Interviewer: The target is the sulfurtransferase TusD: MLDYCLVVTGPAYGTQQASSAYQFAQALLAKGHRLSSVFFYREGVLNANQLTAPAGDEFDLVRGWVQLARQHGIELNVCVAAALRRGVTDEQEAAQQGLPAANLQPGFILSGLGSLAEAALSSDRLVQF

The starting minibinder is: SKHFKKIIRVNPDDEDSPEELAKNVEEDIKFDVKNGYLDEKVLNVLAEYYKREYGPDSKLTQLVLKIIAKALQ

Structure prediction before any mutation:
Amino acid sequence: MLDYCLVVTGPAYGTQQASSAYQFAQALLAKGHRLSSVFFYREGVLNANQLTAPAGDEFDLVRGWVQLARQHGIELNVCVAAALRRGVTDEQEAAQQGLPAANLQPGFILSGLGSLAEAALSSDRLVQF
Amino acid sequence: SKHFKKIIRVNPDDEDSPEELAKNVEEDIKFDVKNGYLDEKVLNVLAEYYKREYGPDSKLTQLVLKIIAKALQ
């Protein structure tokens, strides 16, 4: 059994980065490994946008992450600076930044680069998508 | 082993230049320090992350270490 941390740098749709990360997460958990956290960085912060409405025949990756994290106790950390730069925020940061609304999907947490660094240094493997 | 770290990049051809990546990191560090997400202890942990995951001599690591050193002043 190994402890994994994933970094997701691609958006929920438009590339294969996030869907590949999600499938990898499912596979490592099925093999009996631990996934402690996923860090969404750069364009990957868009995986946490609650206002994502995929087509009826598309997998709902945003809610898929939330369900997977709930089932396995995974922390879903979103880079706060990258998220705000790309229009993704929770209520607290929206208020602090003077923004009119929040759209972070419940189940994700805004955090800083320290969260990534600590998770990576404490895990057995880091896989970046 | 718990002490062995390995970064695996599924799409290596999609990476920006070290200079572009460092600009993003600089902006993130500035935001995080201003807004209380980073302090001196965490900046040192971040430096170790870049050295380990990208190598101590890589262009990206060298640029990021300069950014961190400036933030620690």

How does it sit?

Designer: Every structure and change in binding here is computed, not measured. The binder's strand pairs with the target's backbone at Leu126 and Gln128. Its first helix sets Asp28 against target Tyr41 and Arg85, and Phe31 against target Val80, Ala81 and Leu84. In the following loop, Tyr37 reaches target Glu93, and the second helix lies along the target helix spanning Leu113 to Leu121.

Interviewer: With isoleucine in place of the binder's Lys5, tryptophan in place of Asp32 and valine in place of Tyr37, is it stronger or weaker?

Designer: Far weaker, as predicted, with no reliable placement. Lys5 and Asp32 originally hydrogen-bond to the target backbone, and Tyr37 to target Glu93. Losing those polar groups may matter, but no single mutation can be blamed.

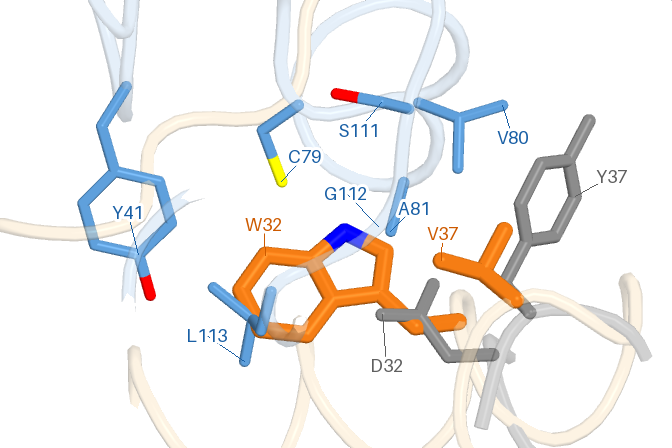
Valine in place of Tyr37 and tryptophan in place of Asp32, overlaid on the earlier pose near target Val80 and Leu113, with old side chains gray, new ones orange and target residues blue. Here and below, any dashes link polar atoms that lie close in one sampled model; only those that persist from model to model count as bonds in the text.

Interviewer: Does tyrosine in place of Lys2, with isoleucine in place of Asp28 and serine in place of Tyr37, compromise binding relative to the parent, our best design so far?

Designer: Yes, predicted binding falls sharply, and the mutant's position is uncertain. Isoleucine cannot reproduce Asp28's salt bridge to target Arg85, and serine lacks Tyr37's ring, though their effects aren't separable.

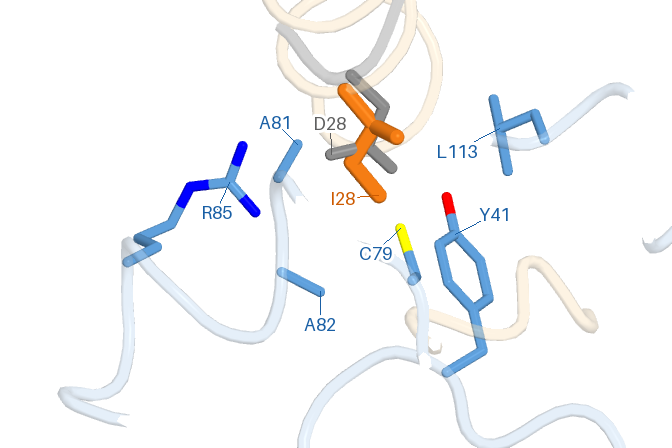
Isoleucine in place of Asp28, overlaid on the earlier pose near target Tyr41 and Arg85.

Interviewer: Are glutamate in place of Asn24, leucine in place of Val45 and leucine in place of Glu53 tolerated?

Designer: Yes, and predicted affinity improves greatly, so this becomes the parent. On the first helix, Asn24 only grazes the target, whereas Glu24 forms salt bridges with its Arg42, Arg85 and Arg86. On the second, Leu45 reaches target Leu121 and Leu53 meets target Leu126. Both charge pairing and hydrophobic contact could contribute.

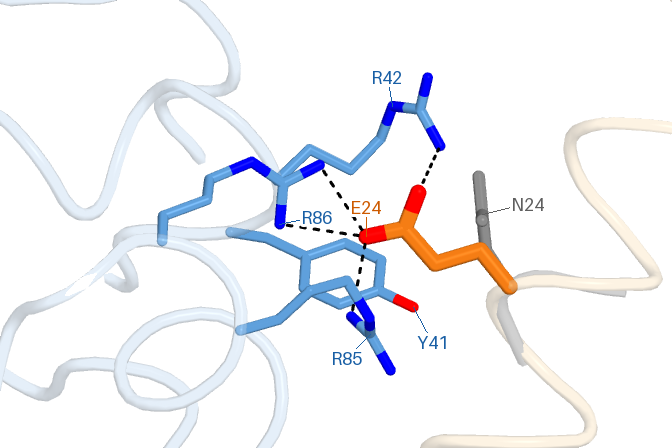
Glutamate in place of Asn24, with target Arg42, Arg85 and Arg86.

Interviewer: Suppose I order phenylalanine in place of Tyr37. Does it bind better or worse?

Designer: Worse, by prediction. The ring still meets target Val80, but loses the hydrogen bond to target Glu93 and contact with Ser111 and Gly112. The hydroxyl probably anchors this loop residue.

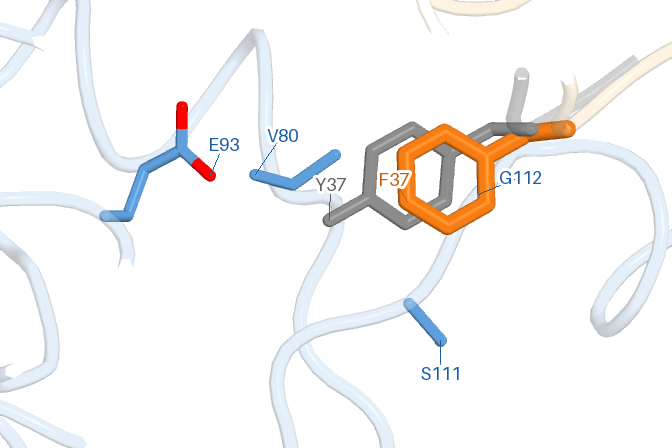
Phenylalanine in place of Tyr37, with target Val80 and Glu93.

Interviewer: How does glycine in place of Val42 stack up against the parent?

Designer: Ahead in predicted binding, and it is carried forward. Val42, on the second helix, rests against target Gly114, while glycine hardly reaches it. Removing bulk might ease a tight fit, but the contacts don't explain the gain.

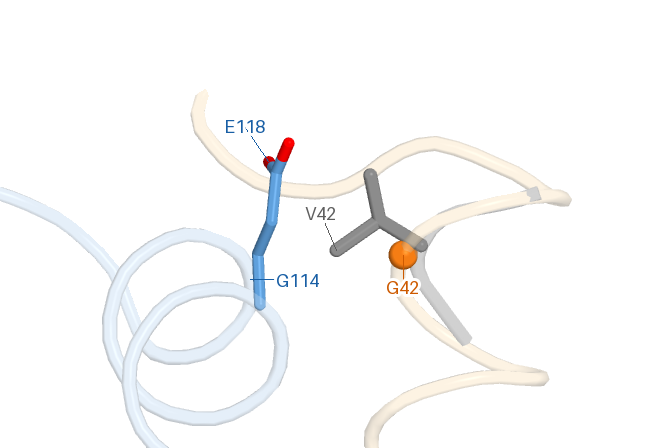
Glycine in place of Val42, with target Gly114 and Glu118.

Interviewer: Does aspartate in place of Lys5 improve binding?

Designer: No, predicted binding stays about the same, so lysine remains. This loop position trades a hydrogen bond with target Leu121's backbone for backbone pairing with target Asp124, perhaps an even exchange.

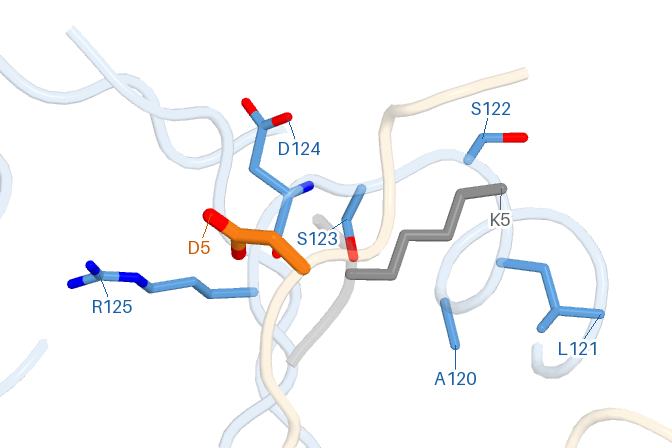
Aspartate in place of Lys5, with target Leu121 and Asp124.

Interviewer: Would aspartate in place of Glu24 make a stronger or weaker binder?

Designer: Neither; the prediction is comparable, and glutamate stays. The shorter acid loses target Arg85 but still pairs with Arg42 and Arg86, which apparently suffices.

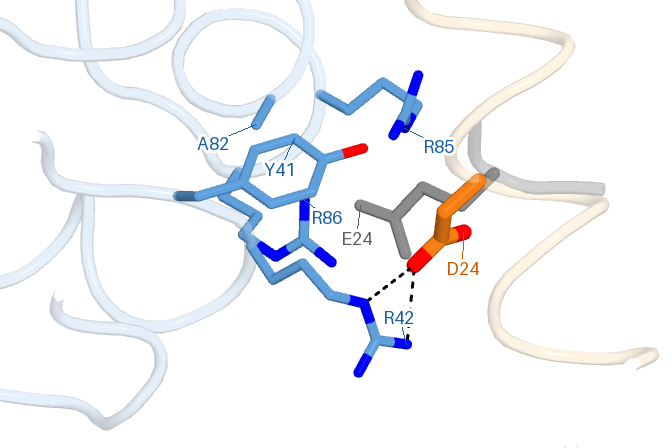
Aspartate in place of Glu24, with target Arg42, Arg85 and Arg86.

Interviewer: Does valine in place of Asp16 compromise binding?

Designer: No, it is predicted to match the parent, which stands. The loop's salt bridge to target Arg42 disappears, and may be dispensable because binder Glu24 also pairs with that arginine.

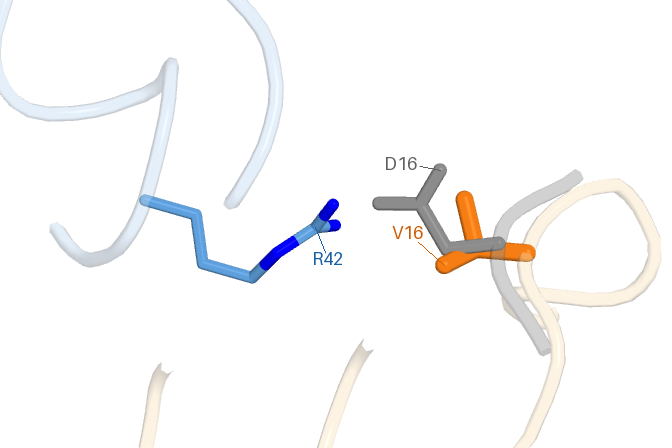
Valine in place of Asp16, with target Arg42.

Interviewer: Is arginine in place of Leu53 tolerated?

Designer: Yes, with computed affinity about unchanged, though it isn't kept. In this parent, Leu53 only brushes target Leu126 and Gln128. Arginine gains a hydrogen bond to that glutamine while binder Tyr54 loses its own, so the changes may cancel.

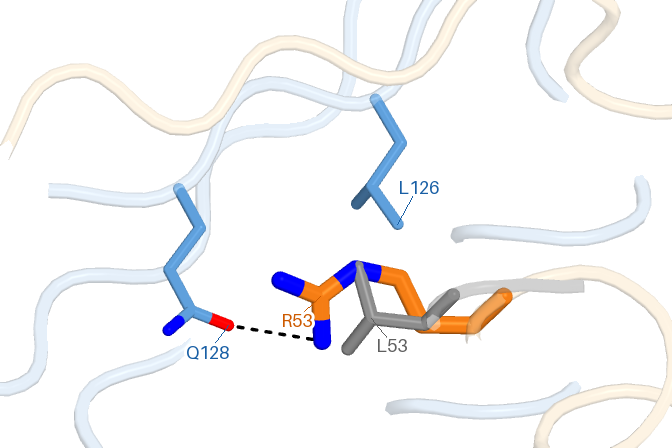
Arginine in place of Leu53, with target Leu126 and Gln128.

Interviewer: If I order tyrosine in place of Ile8, asparagine in place of Asp16 and arginine in place of Tyr49, is binding better or worse?

Designer: Far worse, in the prediction. Strand pairing survives, but position 16 loses its salt bridge, and position 49 gives up target Ala117, Ala120 and Leu126 while gaining a hydrogen bond to Gln128. A charge on that hydrophobic patch is a plausible cost, though this mutant doesn't isolate it.

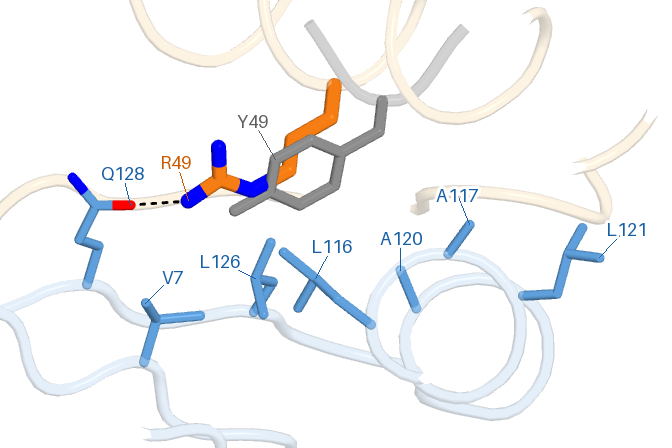
Arginine in place of Tyr49, with target Leu116, Ala117, Ala120 and Gln128.

Interviewer: How does isoleucine in place of Leu21 compare?

Designer: Roughly level in modelled binding, so leucine stays. Contact with target Arg42 fades, while binder Val25, a helical turn away, picks up target Tyr41, possibly compensating.

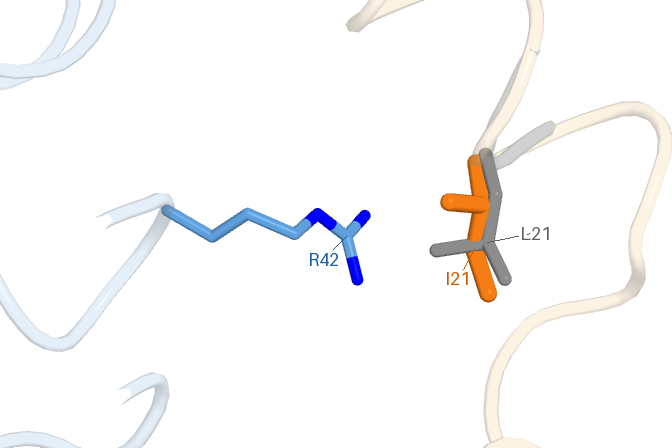
Isoleucine in place of Leu21, with target Arg42.

Interviewer: Does histidine in place of Lys2 help?

Designer: No, expected binding is about the same, and the parent stands. Neither residue makes lasting contact with the target.

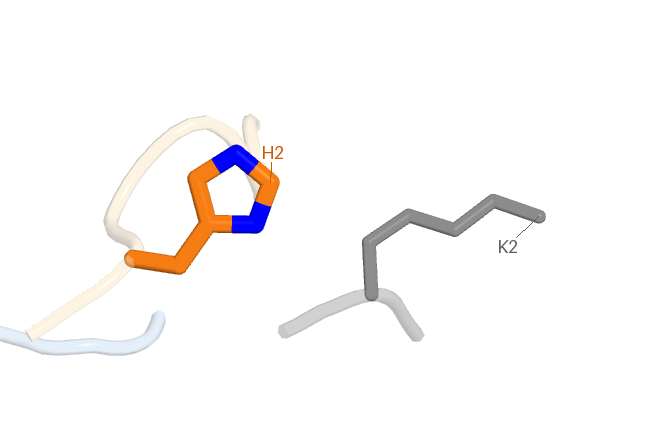
Histidine in place of Lys2, with the old binder overlaid on the new pose and no target residue near enough to draw.

Interviewer: Would you call the binder stronger or weaker with methionine in place of Ile7?

Designer: Stronger, by prediction, and it becomes the parent. From the strand, isoleucine touches target Leu126, while methionine also reaches Ala120 and Leu121. Its longer, flexible chain seems to suit the hydrophobic space between the target's strand and helix.

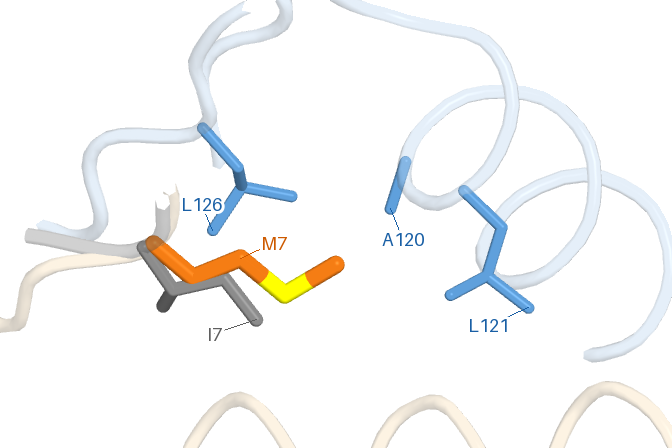
Methionine in place of Ile7, with target Ala120, Leu121 and Leu126.

Interviewer: Do asparagine in place of Glu24, isoleucine in place of Val25 and valine in place of Leu45 compromise binding?

Designer: Yes, predicted binding drops. Neutral Asn24 loses the salt bridges to the target's arginines, Val45 no longer reaches target Leu121, and position 25 stays marginal. Either loss could be responsible.

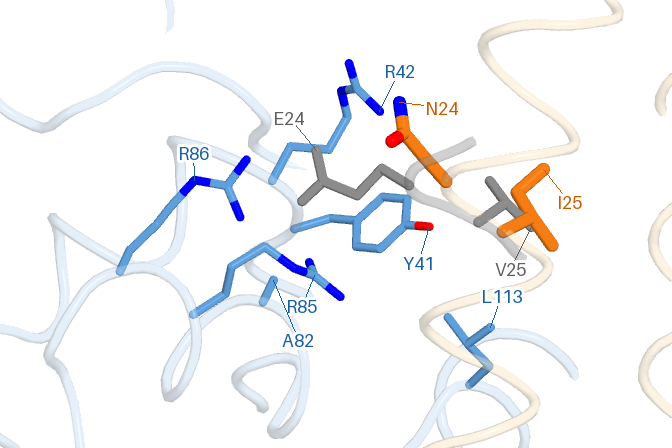
Asparagine in place of Glu24 and isoleucine in place of Val25, with target Tyr41, Arg42, Arg85 and Arg86.

Interviewer: Are lysine in place of Arg9, asparagine in place of Glu24 and lysine in place of Tyr37 tolerated?

Designer: No, much of the predicted affinity is lost. Lys9 scarcely reaches target Gln128, and the salt bridges from binder positions 16 and 24 vanish. Lys37 pairs with target Glu93 but leaves Ser111 and Gly112. That new salt bridge apparently cannot offset the combined losses.

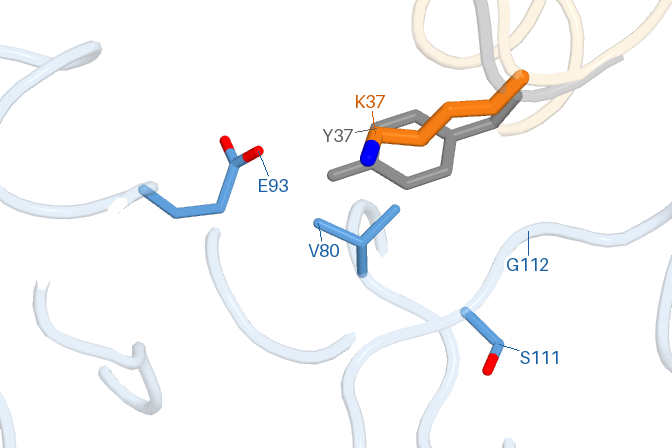
Lysine in place of Tyr37, with target Val80, Glu93, Ser111 and Gly112.

Interviewer: I'm considering histidine in place of Tyr54. Better or worse?

Designer: Neither; predicted binding is similar, and tyrosine stays. The shorter histidine drops the hydrogen bond to target Gln128, suggesting that bond adds little.

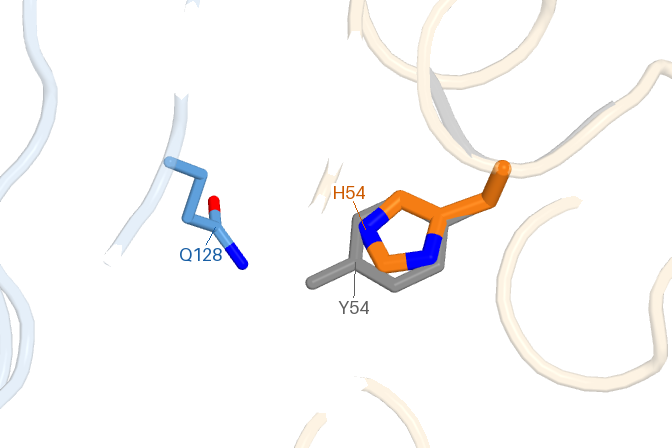
Histidine in place of Tyr54, with target Gln128.

Interviewer: Where does glutamate in place of Lys6 stand against the parent?

Designer: About level in computed binding, so it isn't adopted. It keeps backbone pairing with target Leu126, extends it to Asp124 and adds a salt bridge to target Arg125. The contacts don't explain why no gain follows.

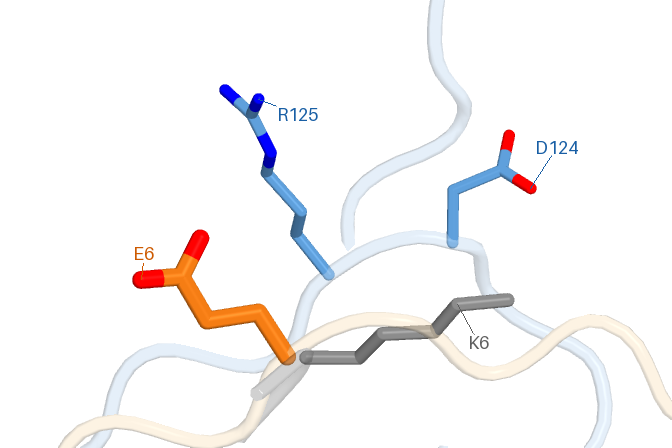
Glutamate in place of Lys6, with target Asp124 and Arg125.

Interviewer: Does proline in place of Phe31 improve binding?

Designer: No, it is predicted to bind worse. Phenylalanine covers target Val80, Ala81 and Leu84, whereas proline merely grazes Ala81. Lost hydrophobic contact is a likely cause, and proline may also strain the first helix.

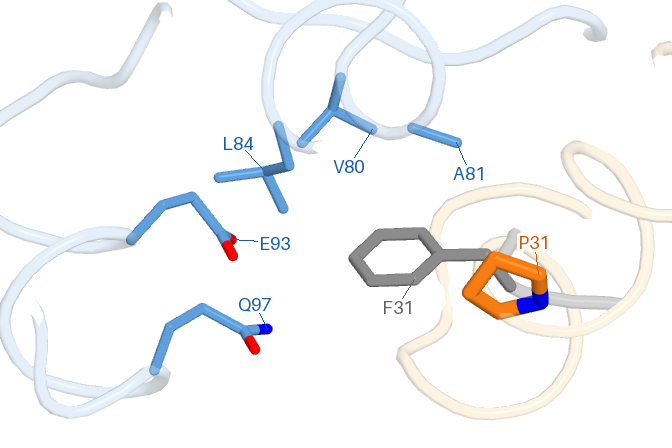
Proline in place of Phe31, with target Val80, Ala81 and Leu84.

Interviewer: With Met7 in the parent, would aspartate in place of Glu24 be stronger or weaker?

Designer: Neither; predicted binding is comparable, and glutamate remains. Aspartate again keeps target Arg42 and Arg86 without Arg85, suggesting that charge matters more than length.

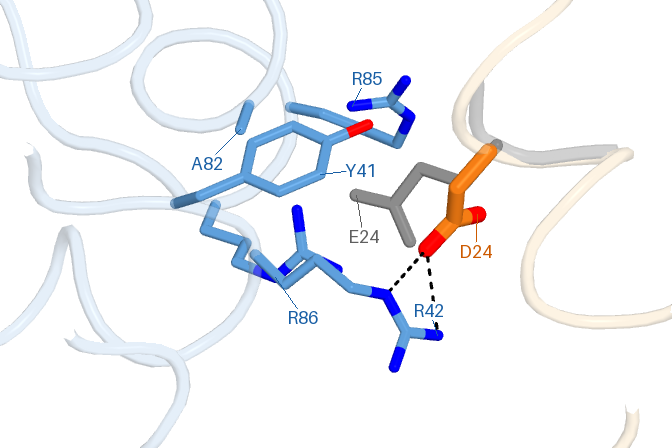
Aspartate in place of Glu24, beside target Arg42, Arg85 and Arg86.

Interviewer: Which design comes out best overall?

Designer: The one combining Met7, Glu24, Gly42, Leu45 and Leu53, predicted to bind far better than the start: SKHFKKMIRVNPDDEDSPEELAKEVEEDIKFDVKNGYLDEKGLNLLAEYYKRLYGPDSKLTQLVLKIIAKALQ

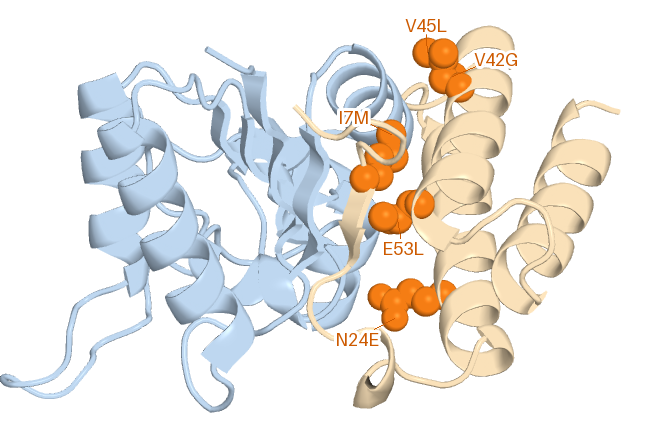
The whole final complex, with the target pale blue, the binder pale orange and side chains that differ from the start as orange spheres.

Interviewer: What does this target want from a binder?

Designer: The predictions favor a strand paired with target Leu126 and Gln128, carrying a long hydrophobic residue such as methionine at binder position 7. On the first helix, they favor either acid at 24 facing the target's arginines, and Phe31 over the neighboring hydrophobic patch. Beyond it, they favor Tyr37 with its hydroxyl, and glycine over valine at 42.

Binder Asp28, Asp32, Leu45 and Tyr49 also carry the modelled interface, though they change only in combination with other mutations. Binder positions 2, 5, 6, 16, 21, 53 and 54 each tolerate the single replacement tried. The predictions argue against proline at 31 or removing the hydroxyl at 37 and, less directly, against neutralizing 24 or 28 or putting a charge at 49.